Substitutions in a minibinder directed at a Saccharospirillum N-acetyltransferase domain

The minibinder covered a mixed surface of strands, loops and helices on its target, an N-acetyltransferase domain-containing protein from Saccharospirillum. Exposed aromatic and aliphatic side chains lay there among polar and charged groups. All structures and effects on binding described here were computed by a predictive model, and none was measured.

Target sequence: MDIRAVETTDLDAWVTLRQALWTDLERDTGLDECRAILVNTNEVAFIAWQDDRPVGLIEGQIYRGDDELYGHVEGWYVADEVRGRGVGKALMSALSSWFLHRHIRTVFSDTNPSYPLSPAAHEAAGFEEVDRIIIYRQRLNADRNR

Starting binder sequence: MLYHLDRKYVIFEYKGELYYGLLHTFLDEDTGKIKRIIRQIINIDTNKPLYKINVDKVKVIIR

Backbone model:
Amino acid sequence: MDIRAVETTDLDAWVTLRQALWTDLERDTGLDECRAILVNTNEVAFIAWQDDRPVGLIEGQIYRGDDELYGHVEGWYVADEVRGRGVGKALMSALSSWFLHRHIRTVFSDTNPSYPLSPAAHEAAGFEEVDRIIIYRQRLNADRNR
Amino acid sequence: MLYHLDRKYVIFEYKGELYYGLLHTFLDEDTGKIKRIIRQIINIDTNKPLYKINVDKVKVIIR
Repeated sequence: MDIRAVETTDLDAWVTLRQALWTDLERDTGLDECRAILVNTNEVAFIAWQDDRPVGLIEGQIYRGDDELYGHVEGWYVADEVRGRGVGKALMSALSSWFLHRHIRTVFSDTNPSYPLSPAAHEAAGFEEVDRIIIYRQRLNADRNR
Repeated sequence: MLYHLDRKYVIFEYKGELYYGLLHTFLDEDTGKIKRIIRQIINIDTNKPLYKINVDKVKVIIR
């Protein structure tokens, strides 16, 4: 398995992995965003390669907060056929090294229950939960209000 | 570089369906313009995720 930062020659593999993560992403939009990431020194992406096949993706970005620069994980995907083999953790290690080289010490990640990588994967990669939103919905009808 | 200004949860309509997500507001320090992105988007009815969206492509209905 080989993990390396994306290059222009990786665009087709990269956008395909992005579409696997974000299934509603239109390919042309994804390609434009990938090209923008390649030229922005505050953004990065890594692809995990196995036998010359792209099997995982991580994307990160540096932002300015009130007191410090911080990092954010923008996307983190591992193909089903290679899950449970440490690919996700290896991708996060590559991104973390990139952040550390740029003097970033605080990194955030947001996840949904429906995304492939679980809270357990985040904890295994060294994150701690710092906030959580619980949303309740009630659908009302006349019988329920009686 | 994008300077983070605000983050809040919103309910919005996109392509005829209702979603909730996390609306981030940034100042683009290079252009001086405001950039808004909705992340962590979930379809309210199906619980399926959606890719992050620039706000100018959606109609925010409920906040």

The binder's first strand initially ran alongside target Tyr63 and Arg64. Binder Gln40 met the target loop beginning at Asp110, while binder Tyr51 rested against target Trp22, Leu25 and Glu33. Each mutant was compared with the parent sequence, meaning the best design at that point, and all substitutions refer to the binder.

1. The mutant p.His4Ser + p.Ile41Ala + p.Lys57Asp was predicted to boost binding and became the parent sequence. Binder Ser4 kept the backbone hydrogen bond to target Arg64, and neither of the other positions contacted the target steadily. Binder Gln40, next to the new alanine, gained hydrogen bonds to target Asp110 and Asn112, suggesting an indirect benefit.

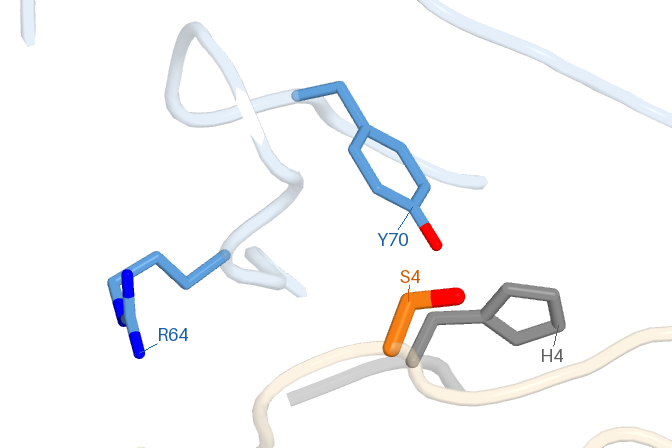
The p.His4Ser site is shown with the old side chain in gray, the new one in orange, and target Arg64 and Tyr70 in blue. Here and below, any dashes link polar atoms that lie close in one sampled model; a bond that most other predictions lack is treated as absent in the text.

2. Predicted binding diminished with p.Gln40Glu + p.Ile44Thr + p.Asp45Glu + p.Leu50Tyr. Among these loop residues, binder Glu40 lost the hydrogen bonds to target Asp110, plausibly because a carboxylate cannot donate them as an amide does. Binder Glu45 kept a salt bridge to target Arg139 but not to Arg137.

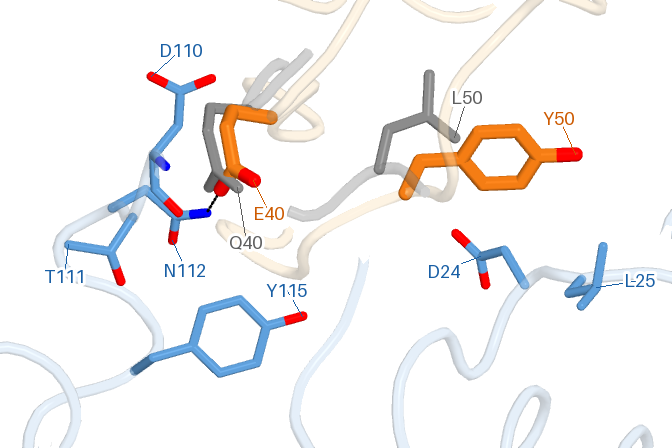
The p.Gln40Glu + p.Leu50Tyr sites appear with target Asp24, Asp110 and Asn112.

3. Combining p.Tyr20Gln + p.Phe26Trp + p.Leu50Glu was predicted to diminish binding sharply. In the binder's second strand, the larger Trp26 lost the packing that phenylalanine had made against target Tyr63, and the binder shifted. Its Glu50 also brought negative charge close to target Asp24, probably adding repulsion.

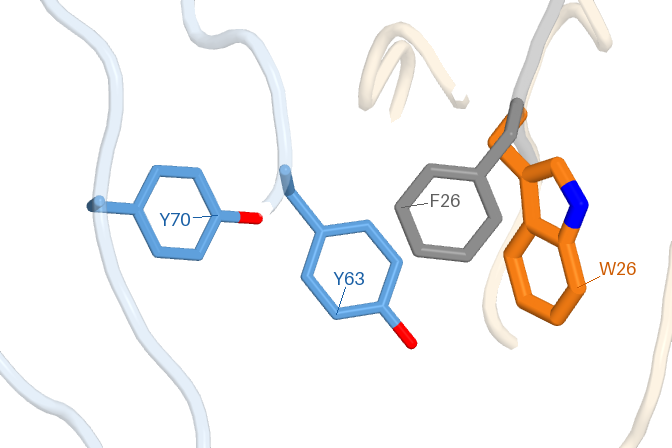
The p.Phe26Trp site appears with target Tyr63 and Tyr70.

4. With p.Met1Asn + p.Ile37Phe + p.Gln40His, modelled binding was greatly diminished. The binder's polar Asn1 gave up methionine's packing on target Ile62, Tyr63, Arg64 and Leu69. The binder moved, and its His40 lay against target Trp22, without glutamine's bonds to target Asp110 and Asn112.

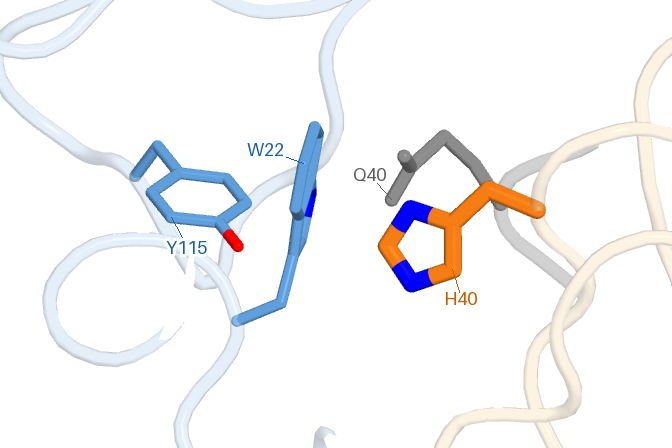
The p.Gln40His site is drawn with target Trp22 and Tyr115, the old binder superimposed on the new pose.

5. The mutant p.His24Asn + p.Ile42Lys + p.Pro49Ala + p.Tyr51Lys was expected to diminish binding. Binder Lys51 still lay against target Trp22 and Leu25 and formed a salt bridge with Glu33, but nearby target Arg18 may have repelled it. Binder Ala49 also lacked proline's contact with the ring of target Tyr115.

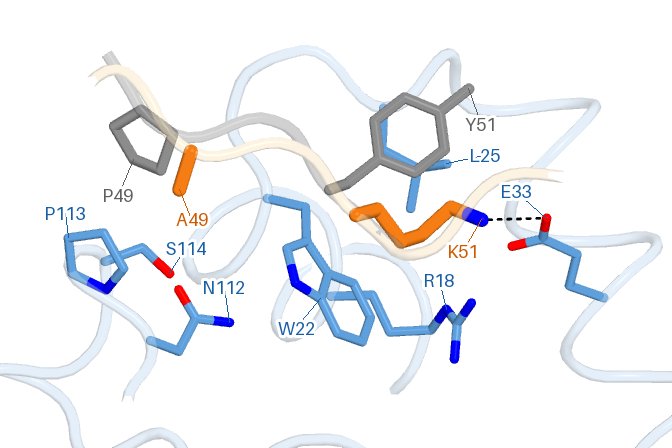
The p.Pro49Ala + p.Tyr51Lys sites appear with target Arg18, Trp22, Glu33 and Asn112.

6. Introducing p.Tyr3Val + p.Tyr20Asp + p.Asp45Arg + p.Lys48Tyr strongly diminished predicted binding. Charge reversal at binder position 45 removed the salt bridges to target Arg137 and Arg139. Binder Asp20 scarcely reached the hydrophobic target Ile135, where tyrosine had rested, and binder Val3 lost the hydrogen bond to target Asp66.

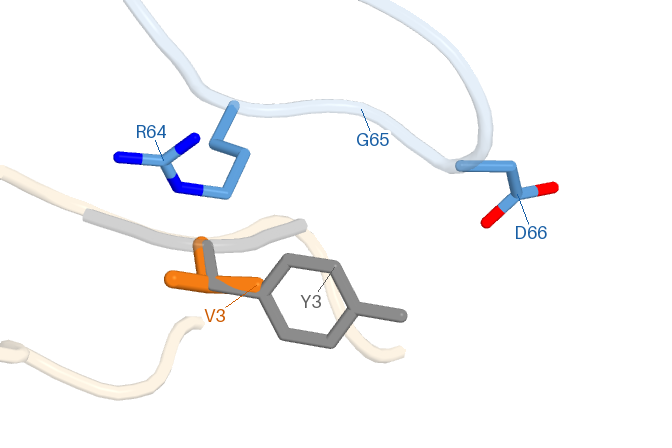
The p.Tyr3Val site is shown with target Arg64, Gly65 and Asp66.

7. For p.Leu2Trp + p.Lys48Asn + p.Leu50Asn, the prediction was diminished binding. Binder Trp2 preserved leucine's contacts with target Tyr63 and Arg64, and the other positions had only grazed the target. The cost may have been indirect: the binder shifted, losing hydrogen bonds from its Gln40 to target Asp110 and Asn112.

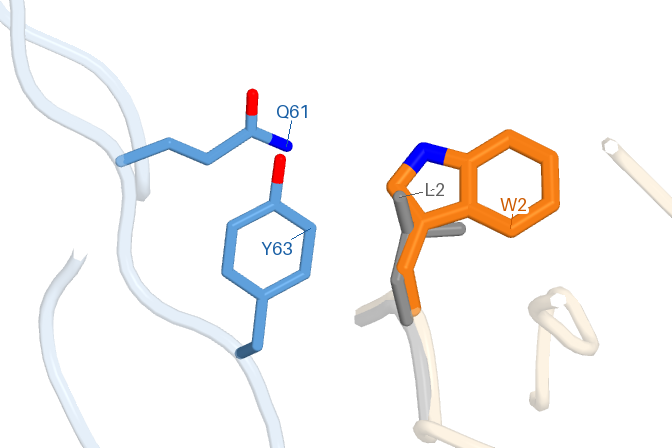
The p.Leu2Trp site appears with target Gln61 and Tyr63.

8. The substitutions p.Tyr3Gln + p.Leu50His + p.Tyr51Gln were predicted to diminish binding. Binder Gln3 lost tyrosine's contacts along target Arg64 to Asp66. Binder Gln51 hydrogen-bonded to target Glu33 but no longer reached Leu25, so a polar contact may have been a poor exchange for aromatic packing.

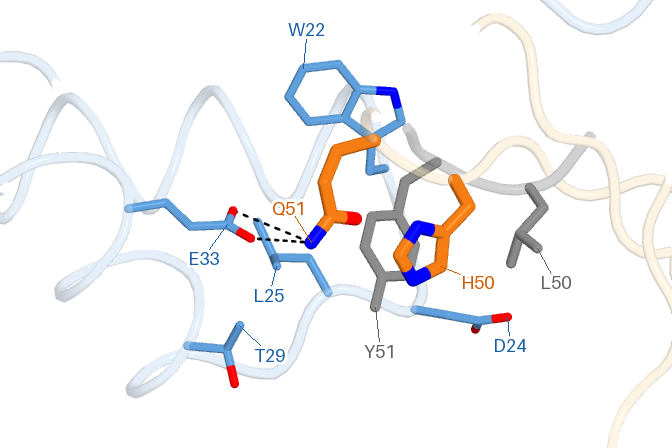
The p.Leu50His + p.Tyr51Gln sites are drawn with target Trp22, Asp24, Leu25 and Glu33.

9. Computed binding diminished with p.Ser4Met + p.Gln40Val + p.Pro49Lys. Although the binder moved, its Met4 kept the backbone bond to target Arg64 and its Lys49 still met target Tyr115. Binder Val40 touched target Asp110 and Asn112 but had no polar side chain to bond with them, a likely source of the loss.

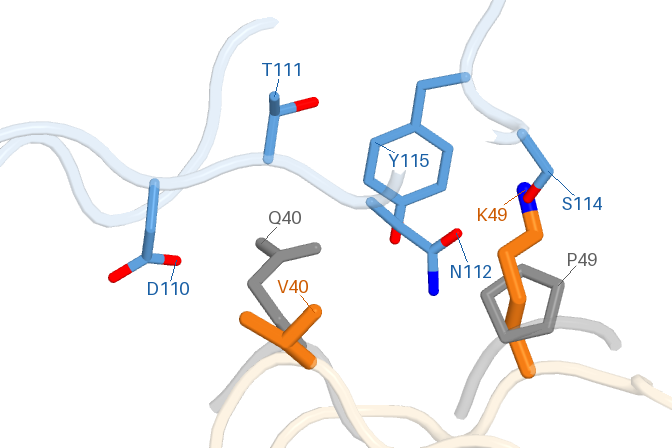
The p.Gln40Val + p.Pro49Lys sites appear with target Asp110, Asn112 and Tyr115.

10. The mutant p.Met1Val + p.Tyr9Gly + p.Ile44Gln was predicted to diminish binding. Binder Val1 retained much of methionine's packing but lost target Leu69, while Gly9, in the binder's first strand, had no side chain to cover target Ile133. The binder settled differently, and its Gln40 lost hydrogen bonds to target Asn112 and the Asp110 backbone.

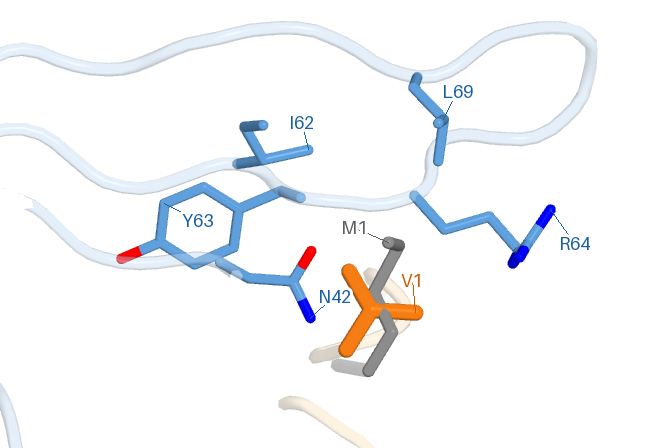
The p.Met1Val site is shown with target Asn42, Ile62, Tyr63, Arg64 and Leu69.

11. Together, p.Tyr3Lys + p.Ser4Gln + p.His24Asp + p.Asn47Gly boosted predicted binding, and all were carried into the parent sequence. Binder Gln4 kept the backbone bond to target Arg64, and its longer side chain packed against and hydrogen-bonded to target Tyr70. In the shifted complex, this may have outweighed the lost bonds from binder position 3 to target Asp66 and from binder Lys52 to target Glu74.

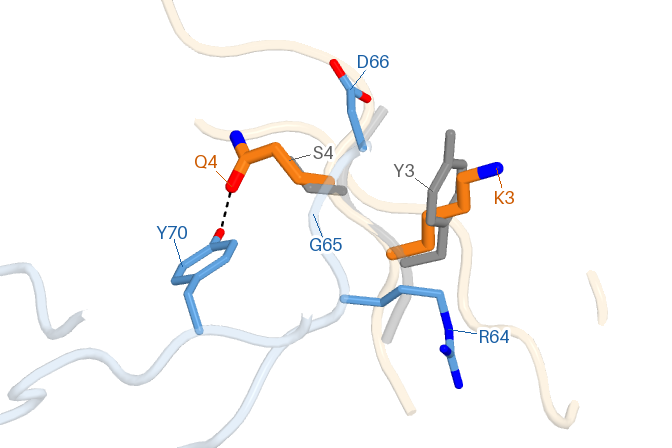
The p.Tyr3Lys + p.Ser4Gln sites appear with target Arg64, Asp66 and Tyr70.

12. With p.Glu29Gln + p.Ile44Arg + p.Leu50Val, binding was predicted to diminish. Neutralizing binder loop residue 29 reduced its salt bridge with target Arg64 to a hydrogen bond. Binder Asp45 also lost its salt bridges to target Arg137 and Arg139, perhaps disturbed by the new arginine beside it.

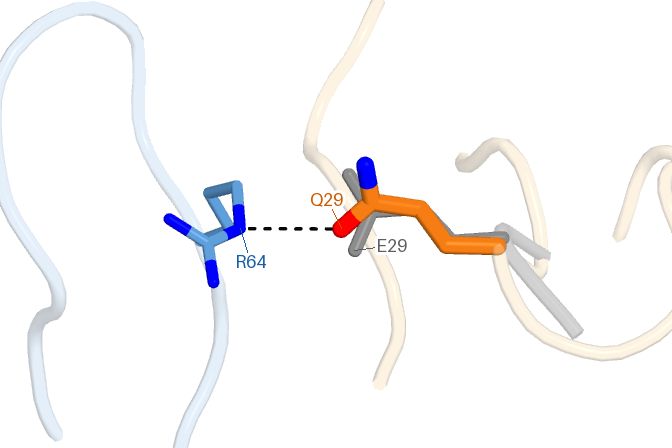
The p.Glu29Gln site is drawn with target Arg64.

13. The combination p.Ala41Pro + p.Asp57Lys + p.Val60Ile was expected to boost binding and became the parent sequence, restoring the binder's original Lys57. None of these positions touched the target consistently before or after, so direct contacts did not explain the gain. Elsewhere, binder Leu50 gained packing on target Asp24, and binder Tyr51 gained a hydrogen bond to target Arg18 and packing on Leu25.

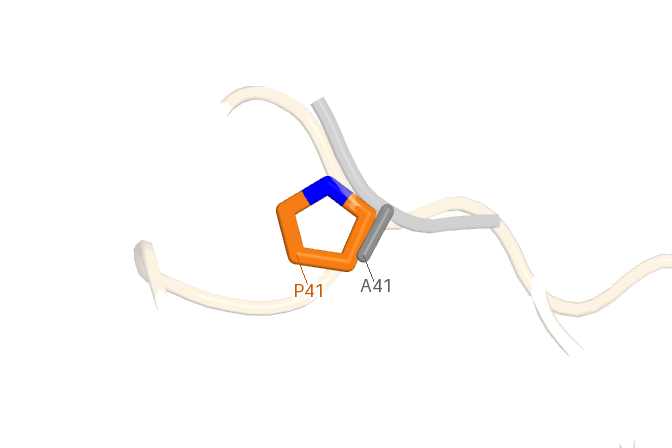
The p.Ala41Pro site is shown with no target residue near enough to draw.

14. Modelled binding diminished steeply with p.Tyr9Arg + p.Gln40Phe + p.Leu50Phe. The nonpolar ring of binder Phe40 lay against target Thr111 and Asn112 but could not replace glutamine's hydrogen bonds. Binder Phe50 kept contact with target Asp24, and a new salt bridge from binder Arg9 to target Asp131 apparently failed to compensate.

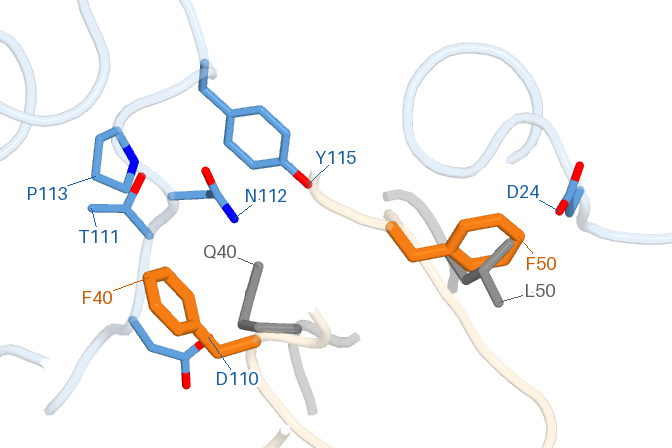
The p.Gln40Phe + p.Leu50Phe sites appear with target Asp24, Asp110, Thr111 and Asn112.

15. The mutant p.Met1Tyr + p.Glu29Asp + p.Gln40Phe was predicted to diminish binding severely. Binder Phe40 again lacked the hydrogen bonds to target Asp110 and Asn112, and binder Tyr1 lost packing on target Tyr63 and Arg64. Binder Asp29 preserved the salt bridge to target Arg64, though not the longer glutamate's packing.

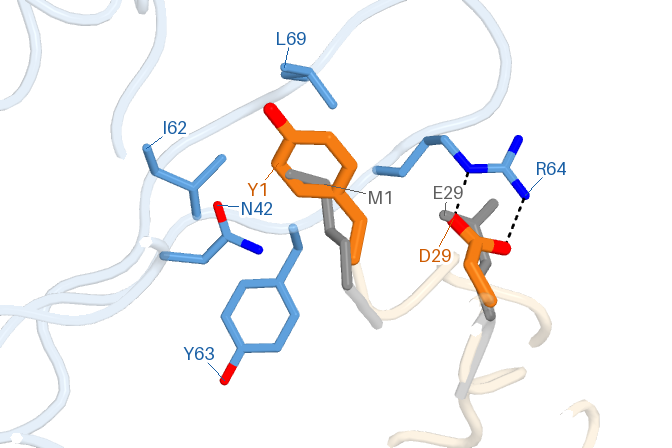
The p.Met1Tyr + p.Glu29Asp sites are drawn with target Ile62, Tyr63, Arg64 and Leu69.

16. Introducing p.Leu2Tyr + p.Leu18Asp + p.Phe26Ile greatly diminished computed binding. Binder Tyr2 kept leucine's contacts, but binder Ile26 only brushed target Tyr63, and binder Asp18 lost a marginal contact with target Arg137. Hydrogen bonds from binder Arg39 to target Tyr63 and from binder Gln4 to the target Arg64 backbone also disappeared, suggesting wider loosening along this strand.

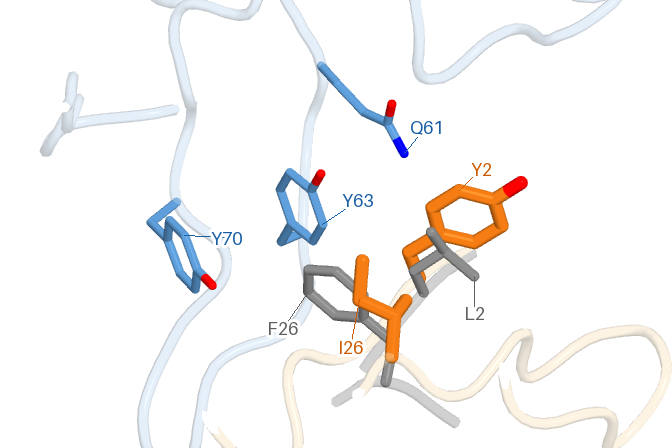
The p.Leu2Tyr + p.Phe26Ile sites appear with target Gln61, Tyr63 and Tyr70.

The best design overall was mutant 13, which differed from the start by p.Tyr3Lys + p.His4Gln + p.His24Asp + p.Ile41Pro + p.Asn47Gly + p.Val60Ile. Its interface was modelled with confidence, and these substitutions together were predicted to boost binding greatly.

Final binder sequence: MLKQLDRKYVIFEYKGELYYGLLDTFLDEDTGKIKRIIRQPINIDTGKPLYKINVDKVKIIIR

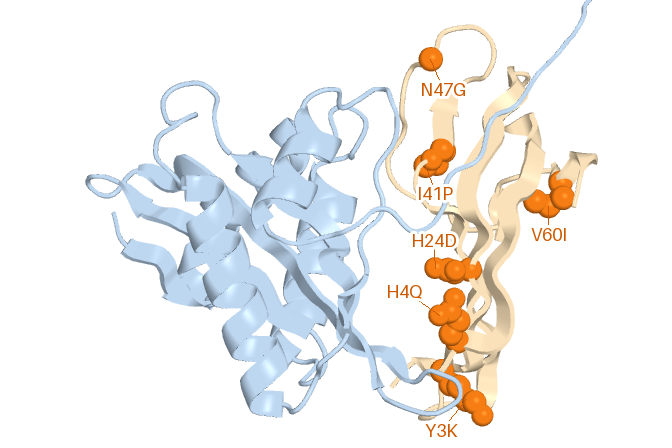
The final complex is shown with the target in pale blue, the binder in pale orange and side chains differing from the start as orange spheres.

Because substitutions always came in groups, the preferences of single positions remained inferences. The predictions most consistently favored glutamine at binder position 40, whose amide bonded to target Asp110 and Asn112; every mutant carrying glutamate, histidine, valine or phenylalanine there fared worse. Around target Tyr63 and Arg64, they favored the binder's flexible, hydrophobic Met1, backbone pairing at positions 2 and 4, and Phe26 over tryptophan or isoleucine. Glutamine at binder position 4 additionally reached target Tyr70.

The favored design also matched charges, with binder Glu29 against target Arg64, binder Asp45 against target Arg137 and Arg139, and binder Arg39 against target Glu74. Binder Tyr9 and Tyr20 covered target Ile133 and Ile135, while binder Pro49, Leu50 and Tyr51 supplied packing for target Tyr115, Asp24 and Trp22, respectively. The predictions argued against replacing those tyrosines, placing an acid at binder position 50, or introducing positive charge at binder positions 44, 45 or 51, near the target's arginines.